# Designing a minibinder against a DUF3800 protein

The target is a DUF3800 domain-containing protein from Chloroflexota, possibly one domain of the full protein.

Target sequence: MAYRYAFGDESGDPGFTFDRGSSHYLVVLLLLLDDPEPLRDRVDRLRQQLELPPGIEFKFHKTSAANRRVFLAALQSHQFVGYALVVDKGQLSAGWRSASDVGFHALCFAELIGRIPANELGDTILVLDRFGASKTTLRELRSRLKVQGEGQTIRPFKRILLKRSRGDNLIQCADMVAGALMRAVSASDRSFFDLVHDKITVWQYQPDENPPN

Starting binder, a 93-residue minibinder: MLEKLKEFAKAGDFNMMAVESGWVMADLFDLGVSSKLFKKVTSKFDKLNKEVDKLTGKRAKGELSKEEFEKFANKYIKIVDELEKEIEEELSQ

Backbone model:
């Protein structure tokens, strides 16, 4: 059955200069649900409960450990599913290192989307952070999804929308979950991700899966 | 109510101590405990989880003695017992 909405985010940079601060991993994530309003309300109530400014933006790396736990634990009682792909950039072939940064995020999202059961995405609106992923990354993703639609293949997603994270609590939920997963894989600290892990299917990208085309 | 936390502490399951503390805090929100009690509980677990993080690092380096672990586990359980009594008292009103 198709979900009505998907909210996506990524964690990590596309660079391969590990000695200059590039992340060793890239995480791409989608949260899928039919009705976003209960979760939007929960995030608003959480700001009140934590005595935070009403419009403060939750970003995993800018959120205290205590607030990360309360935020992520609060998601557990809500109806959604998540799908994530973890890419160990250190295990990628030289071909990936020569690809443009622009194409790398789009490839990782396309790899994730291709693993999700097609019947879950057939009539889904995908929402992405306007300032989290580059507009060029979005263009590349749209191109790959259209090209994958060979003849009879239904393309995933009814629409793809760009919204500001500051104005959308669900994009912030995607950021918090993606950040928690990144911390689990990059710092061996699962104590944030494990608050919601039973809602998230996580795939590891295998090195023998070369970039398409 | 908080028995899983005490079990994890006795077992030295540092990850699950942190995870379960998060679920306890979410449960307290759903139960409608006072803002004062909620802040107290969250503040206590924030401090305890920082200590758990330090001990996790020491254990990974082989620098956590059995004595240091047991001393912390006993402290943790005592604090959890005290919080449990306060939560149960408020919920019984």
């Amino acid at each position: 059955m198709a979900y009505r909405y998907a909210f996506g985010d990524e964690s990590g940079d596309p660079g391969f200069t590990f000695d200059r601060g590039s992340s060793h991993y890239l995480v791409v994530l989608l949260l899928l649900l039919d009705d976003p309003e209960p979760l939007r309300d929960r995030v608003d109530r959480l700001r009140q409960q934590l005595e935070l400014p009403p419009g403060i933006e939750f970003k995993f790396h800018k959120t205290s450990a205590a607030n990360r736990r309360v935020f992520l634990a609060a998601l557990q009682s809500h109806q959604f599913v998540g799908y994530a792909l973890v890419v160990d950039k250190g295990q990628l072939s030289a071909g990936w290192r020569s690809a443009s940064d622009v194409g790398f995020h789009a490839l990782c999202f396309a790899e994730l989307i291709g693993r999700i059961p097609a019947n879950e995405l057939g009539d889904t609106i995908l929402v992405l952070d306007r300032f989290g992923a580059s507009k060029t990354t979005l263009r590349e993703l749209r191109s790959r999804l259209k090209v994958q639609g060979e003849g009879q293949t239904i393309r995933p997603f009814k629409r793809i929308l760009l919204k500001r994270s500051r104005g959308d609590n669900l994009i912030q939920c995607a950021d918090m979950v993606a950040g928690a997963l990144m911390r689990a894989v990059s710092a061996s600290d699962r104590s944030f991700f494990d608050l919601v892990h039973d809602k998230i299917t996580v795939w590891q990208y295998q090195p023998d899966e070369n970039p398409p085309n | 109510m908080l028995e899983k936390l005490k079990e994890f502490a006795k077992a030295g399951d540092f990850n699950m101590m942190a995870v379960e503390s998060g679920w306890v805090m979410a449960d307290l929100f759903d139960l409608g405990v006072s803002s004062k009690l909620f802040k107290k509980v969250t503040s206590k677990f924030d401090k305890l989880n920082k200590e758990v993080d330090k001990l996790t690092g020491k254990r990974a380096k082989g620098e956590l003695s059995k004595e240091e672990f047991e001393k912390f586990a006993n402290k943790y359980i005592k604090i959890v017992d005290e919080l449990e009594k306060e939560i149960e008292e408020e919920l019984s009103q």

The site on the target combines helix residues, including R42, R45, Q49, A66, R69, V70, A73, D194 and L195, with the loop residues E51, D189, R190 and S191. The binder faces it with its second and third helices.

All structures and outcomes here are computed, not measured. Each trial is made from, and compared with, the baseline, which is the best design so far.

## Trial 1: F29I and D46E

What happens when F29I in helix 2 is paired with D46E in helix 3? The pair comes out level in the prediction, so the starting design remains the baseline.

The binder's F29 lies against target R42, R45 and Q49, whereas the smaller isoleucine keeps only Q49. E46 loosens the contact with target A66, and binder W23 loses a hydrogen bond. New contacts may compensate, including a hydrogen bond from binder S35 to target E51.

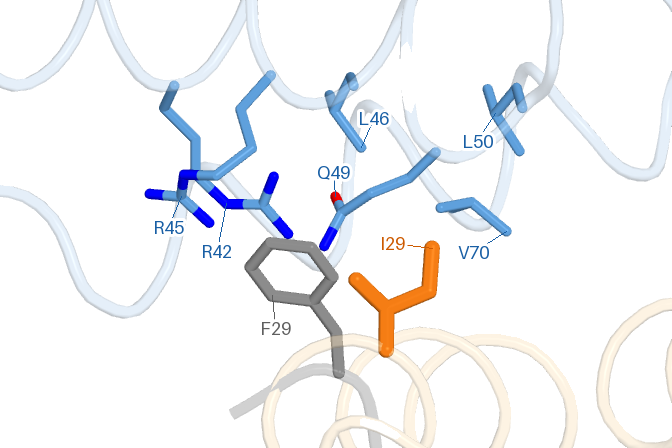
F29I, with the old side chain in gray, the new one in orange, and target residues including R42, R45 and Q49 in blue. In every panel, a dashed line is a polar contact in that particular model; the text counts only contacts that most of the models share.

## Trial 2: W23I

How does isoleucine fare in place of the tryptophan in helix 2? W23I is predicted to bind worse and is dropped.

W23 rests on target A73 and L195 and hydrogen-bonds to the L195 backbone. Isoleucine only grazes both residues, and its side chain cannot form that bond. Hydrophobicity alone seems insufficient here.

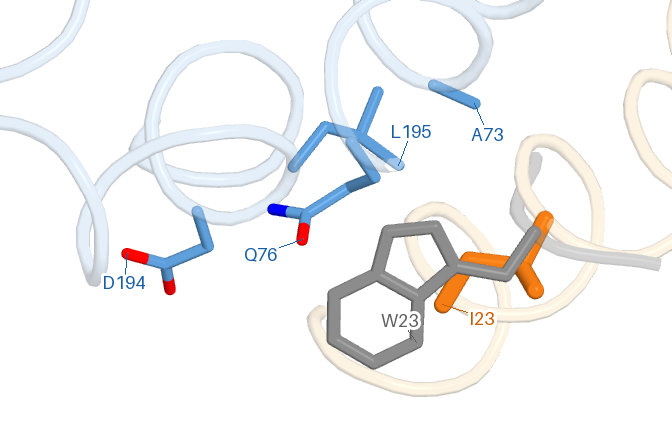
W23I beside target A73, Q76, D194 and L195.

## Trial 3: N15D

What does N15D, an amide-to-acid substitution in helix 2, do? It is predicted to destabilize the complex severely and is discarded.

N15 hydrogen-bonds to target D194 and the backbone of S191. The variant cannot be placed reliably, so its contacts are unknown. Plausibly, aspartate removes a hydrogen-bond donor while bringing a negative charge up against D194.

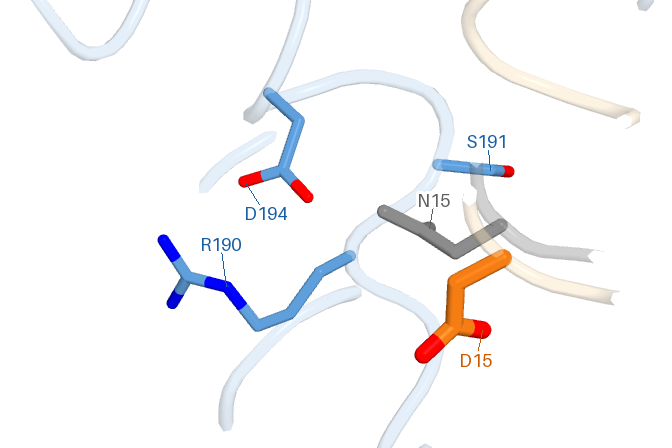
N15D with target R190, S191 and D194.

## Trial 4: W23Y

What if position 23 takes a different aromatic ring? W23Y is predicted to improve binding and becomes the baseline.

Tyrosine preserves the contacts with target A73 and L195, including the backbone hydrogen bond, and also reaches Q76. Elsewhere, binder F38 picks up target L50, although it does so with W23I too. A ring carrying a donor appears to suit this partly hydrophobic, partly polar patch.

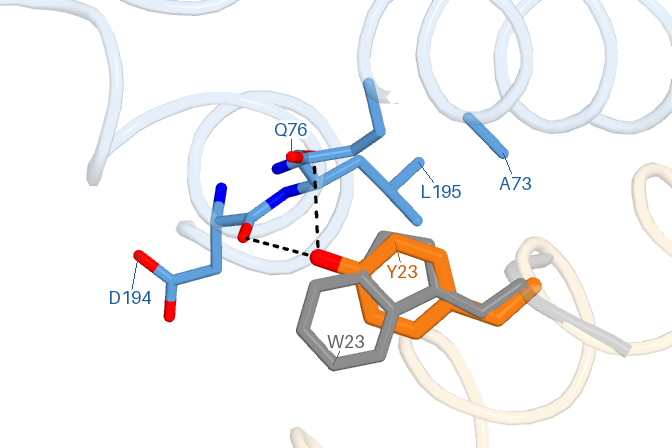
W23Y among target A73, Q76, D194 and L195.

## Trial 5: M25R

How does a positive charge at position 25 of helix 2 affect the design? M25R comes out far behind in the prediction and is not kept.

M25 sits against target V70. Arginine retains that contact and adds a hydrogen bond to the backbone of target A66, so the contacts alone do not explain the loss. One possibility is the cost of partly burying a charge near target R69.

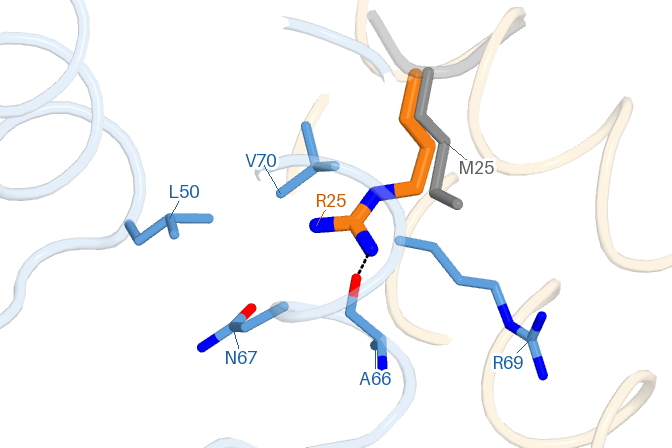
M25R near target A66, R69 and V70.

## Trial 6: G22I

What follows from giving G22 in helix 2 a branched side chain? G22I is expected to be a much weaker binder, and the baseline stands.

The glycine makes only glancing contact with target R69, A73 and L195, and the variant has no dependable modelled position. The apparent gap may be clearance that lets the helix approach closely, which isoleucine would obstruct.

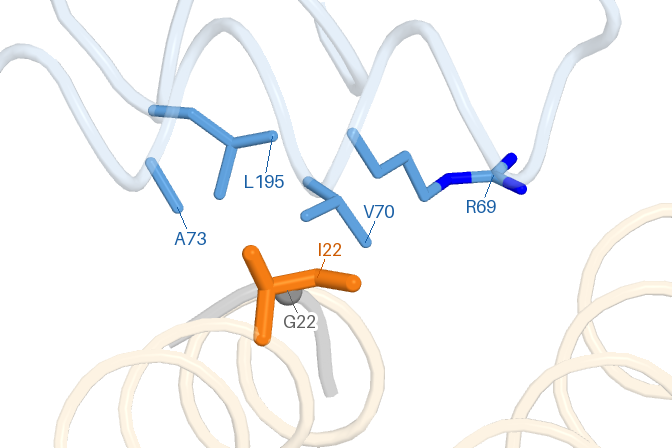
G22I facing target R69, V70, A73 and L195.

## Trial 7: A18K and D30E

What do A18K and D30E, both in helix 2, do together? They are predicted to stabilize the complex, and both join W23Y in the baseline.

A18 scarcely reaches the target, but K18 lies along target R69 and S191 and forms a salt bridge with D189, despite the nearby positive charge of R69. Binder D30 pairs with target R42, while the longer E30 engages R45 as well. Better charge pairing probably helps, though this trial cannot divide the credit.

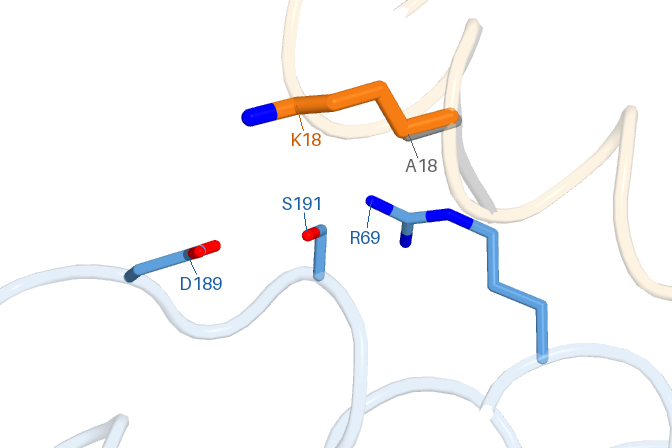
A18K with target R69, D189 and S191.

## Trial 8: D46V

Does it matter if D46 in helix 3 becomes valine? D46V leaves predicted binding about the same and is not adopted.

The aspartate leans on target A66, which valine only brushes. Neither that contact nor the negative charge seems to contribute much.

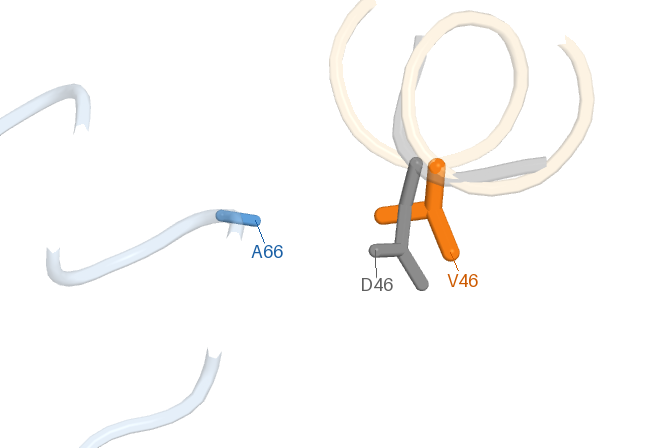
D46V next to target A66.

## Trial 9: V19H and E30W

How does helix 2 respond to the aromatic substitutions V19H and E30W? The variant is predicted to bind far worse and is set aside.

In the baseline, V19 nestles among target S191, D194 and L195, and E30 pairs with target R42 and R45. No trustworthy arrangement emerges for the variant. Histidine may crowd a snug spot, and tryptophan cannot form salt bridges, but either or both could be responsible.

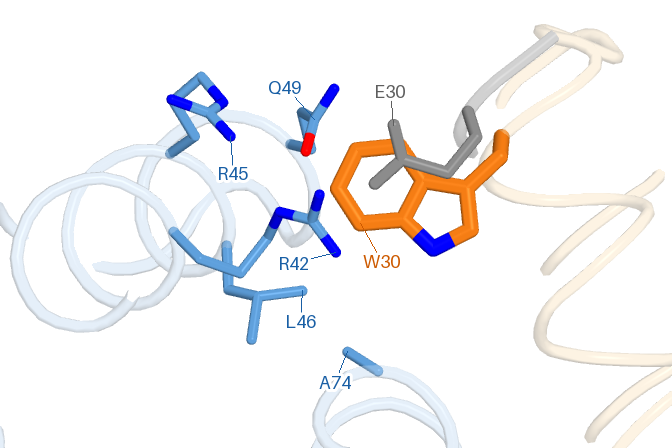
E30W beside target residues including R42, R45 and Q49.

## Trial 10: A26P and N49D

What results from A26P in helix 2 with N49D in helix 3? The combination is predicted to impair binding greatly, so neither is kept.

Binder A26 touches target A73, and binder N49 only skims target R69. The variant's placement is too uncertain to read. Proline is a natural suspect because it disrupts backbone hydrogen bonding in a helix, but its effect is not isolated.

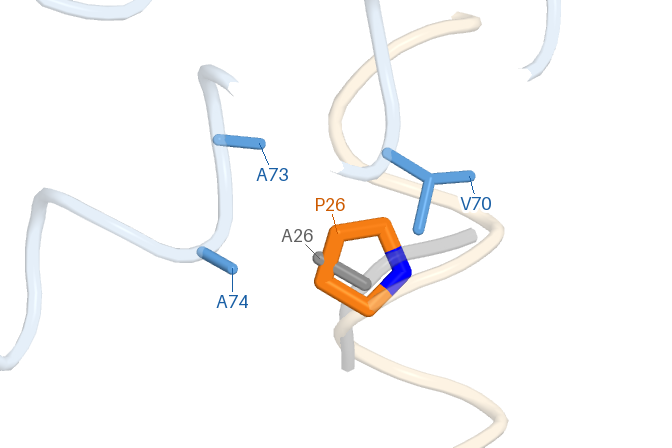
A26P opposite target V70, A73 and A74.

## Trial 11: Y23E

What happens when glutamate replaces the ring at position 23? Y23E falls far behind in the prediction, and tyrosine stays.

Glutamate hydrogen-bonds to target Q76 and still touches L195, but gives up A73 and the bond to the L195 backbone. Binder E30 also loses its salt bridge to target R45. Together with W23I, this suggests that the position needs a broad ring, a donor or both.

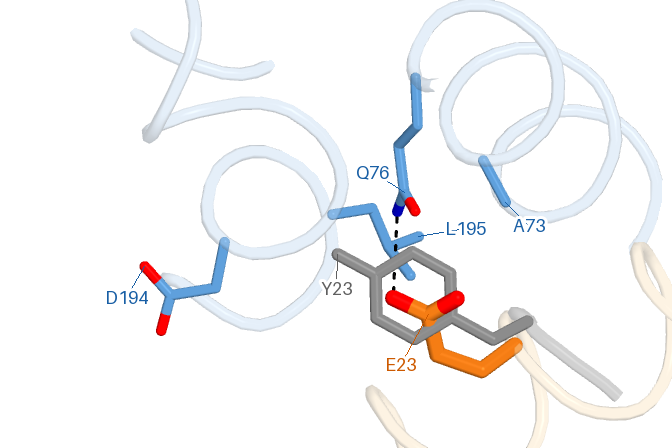
Y23E with target A73, Q76, D194 and L195.

## Trial 12: V19Q and G22E

How do V19Q and G22E, a turn apart in helix 2, fare? The variant is expected to be a far weaker binder and is discarded.

Binder V19 and G22 both face target L195, and their replacements yield no reliable model of the complex. Longer polar side chains may fit poorly in this close approach. That agrees with the earlier trials at these positions, without showing which substitution matters more.

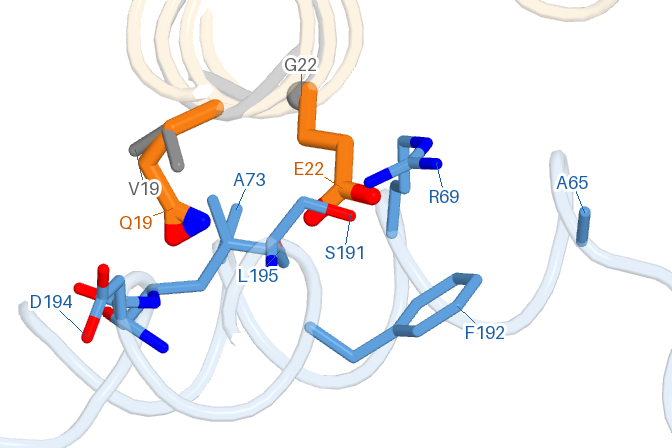
V19Q and G22E laid onto the earlier design's pose, near target R69, A73, S191, D194 and L195.

## Trial 13: N15E and M25L

What is the effect of N15E combined with M25L? The pair is predicted to destabilize the complex sharply, leaving the baseline unchanged.

Binder L25 meets target V70, as methionine does. E15 touches target R190 and S191, but loses the asparagine's hydrogen bonds and puts its negative charge near D194. The salt bridges from binder K18 to target D189 and from binder E30 to target R45 also vanish. The resemblance to N15D points to the acid, although leucine may contribute.

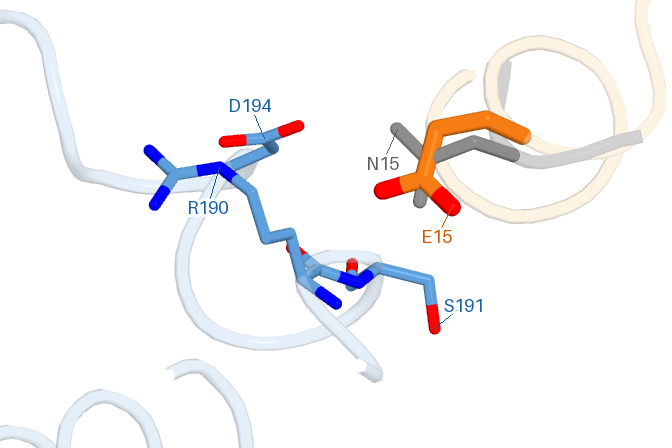
N15E beside target R190, S191 and D194.

## Trial 14: Y23W

What if position 23 returns to tryptophan? Y23W is predicted to bind about as well as the baseline, which keeps Y23.

Tryptophan holds target A73 and L195 and the backbone hydrogen bond, but loses Q76, and binder E30, S35 and F38 shed contacts. Tyrosine's advantage in trial 4 does not reappear alongside K18 and E30, and the contacts do not reveal why.

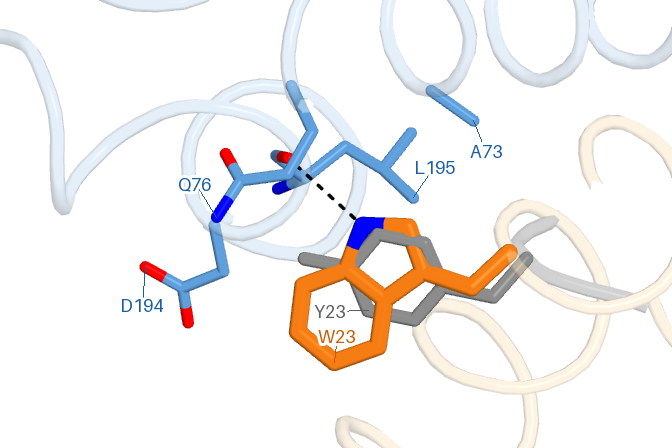
Y23W among target A73, Q76, D194 and L195.

## Trial 15: E30D

What does shortening the acid at position 30 do? E30D makes no clear difference to the prediction, so E30 remains.

The salt bridges to target R42 and R45 disappear, and aspartate finds no lasting partner here. Because this variant still carries K18, the result suggests that A18K supplies most of the gain in trial 7.

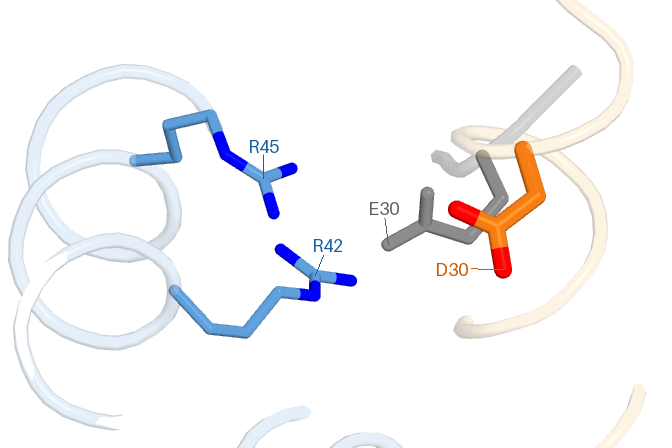
E30D with target R42 and R45.

## Trial 16: F38W

How does a larger ring at position 38 of helix 3 perform? F38W comes out roughly even in the prediction and is not carried forward.

Tryptophan keeps the phenylalanine's contacts with target Q49 and L50 and extends to V70, while binder S35 loses its hydrogen bond to target E51. The gain and loss may cancel.

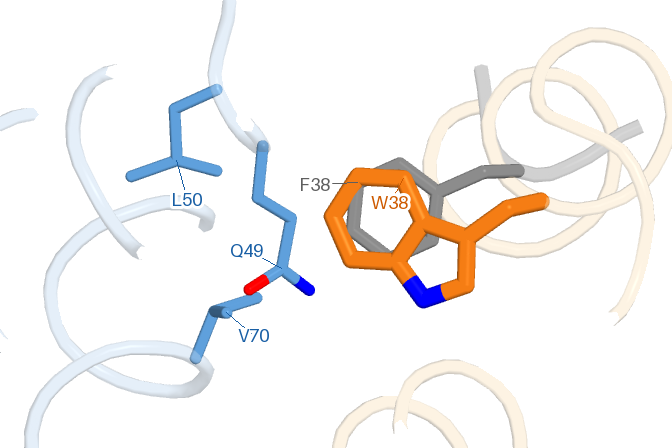
F38W near target Q49, L50 and V70.

## The final design: A18K, W23Y and D30E

The best design carries A18K, W23Y and D30E. It is predicted to bind far better than the starting design, and its interface is modelled with confidence.

Final sequence: MLEKLKEFAKAGDFNMMKVESGYVMADLFELGVSSKLFKKVTSKFDKLNKEVDKLTGKRAKGELSKEEFEKFANKYIKIVDELEKEIEEELSQ

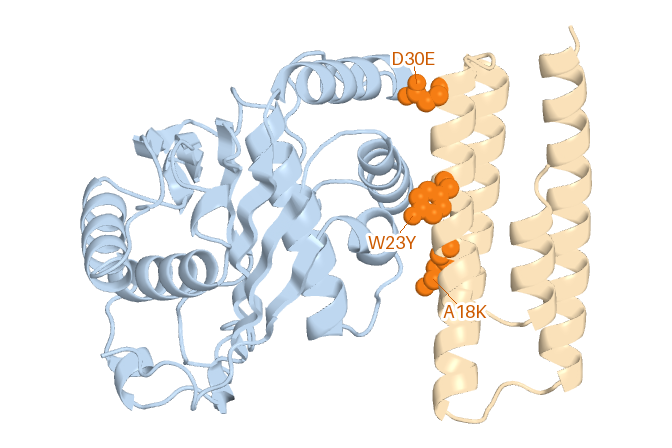
The final complex, with the target in pale blue, the binder in pale orange, and side chains that differ from the start as orange spheres.

## What this target wants from a binder

The predictions favor an interface carried mainly by the binder's helix 2. They favor asparagine at 15 to hydrogen-bond with target S191 and D194, lysine at 18 to pair with target D189, and tyrosine or tryptophan at 23 to cover target A73 and L195 and bond to the backbone. Glycine at 22 and methionine at 25 are worth keeping. So are the compact V19 and A26, although that evidence comes only from paired substitutions. Binder positions 29, 30, 38 and 46 tolerate some variation.

The predictions argue against an acid at 15, bulk at 22, isoleucine or glutamate at 23, and arginine at 25. More tentatively, they also disfavor larger polar residues at 19 and proline at 26.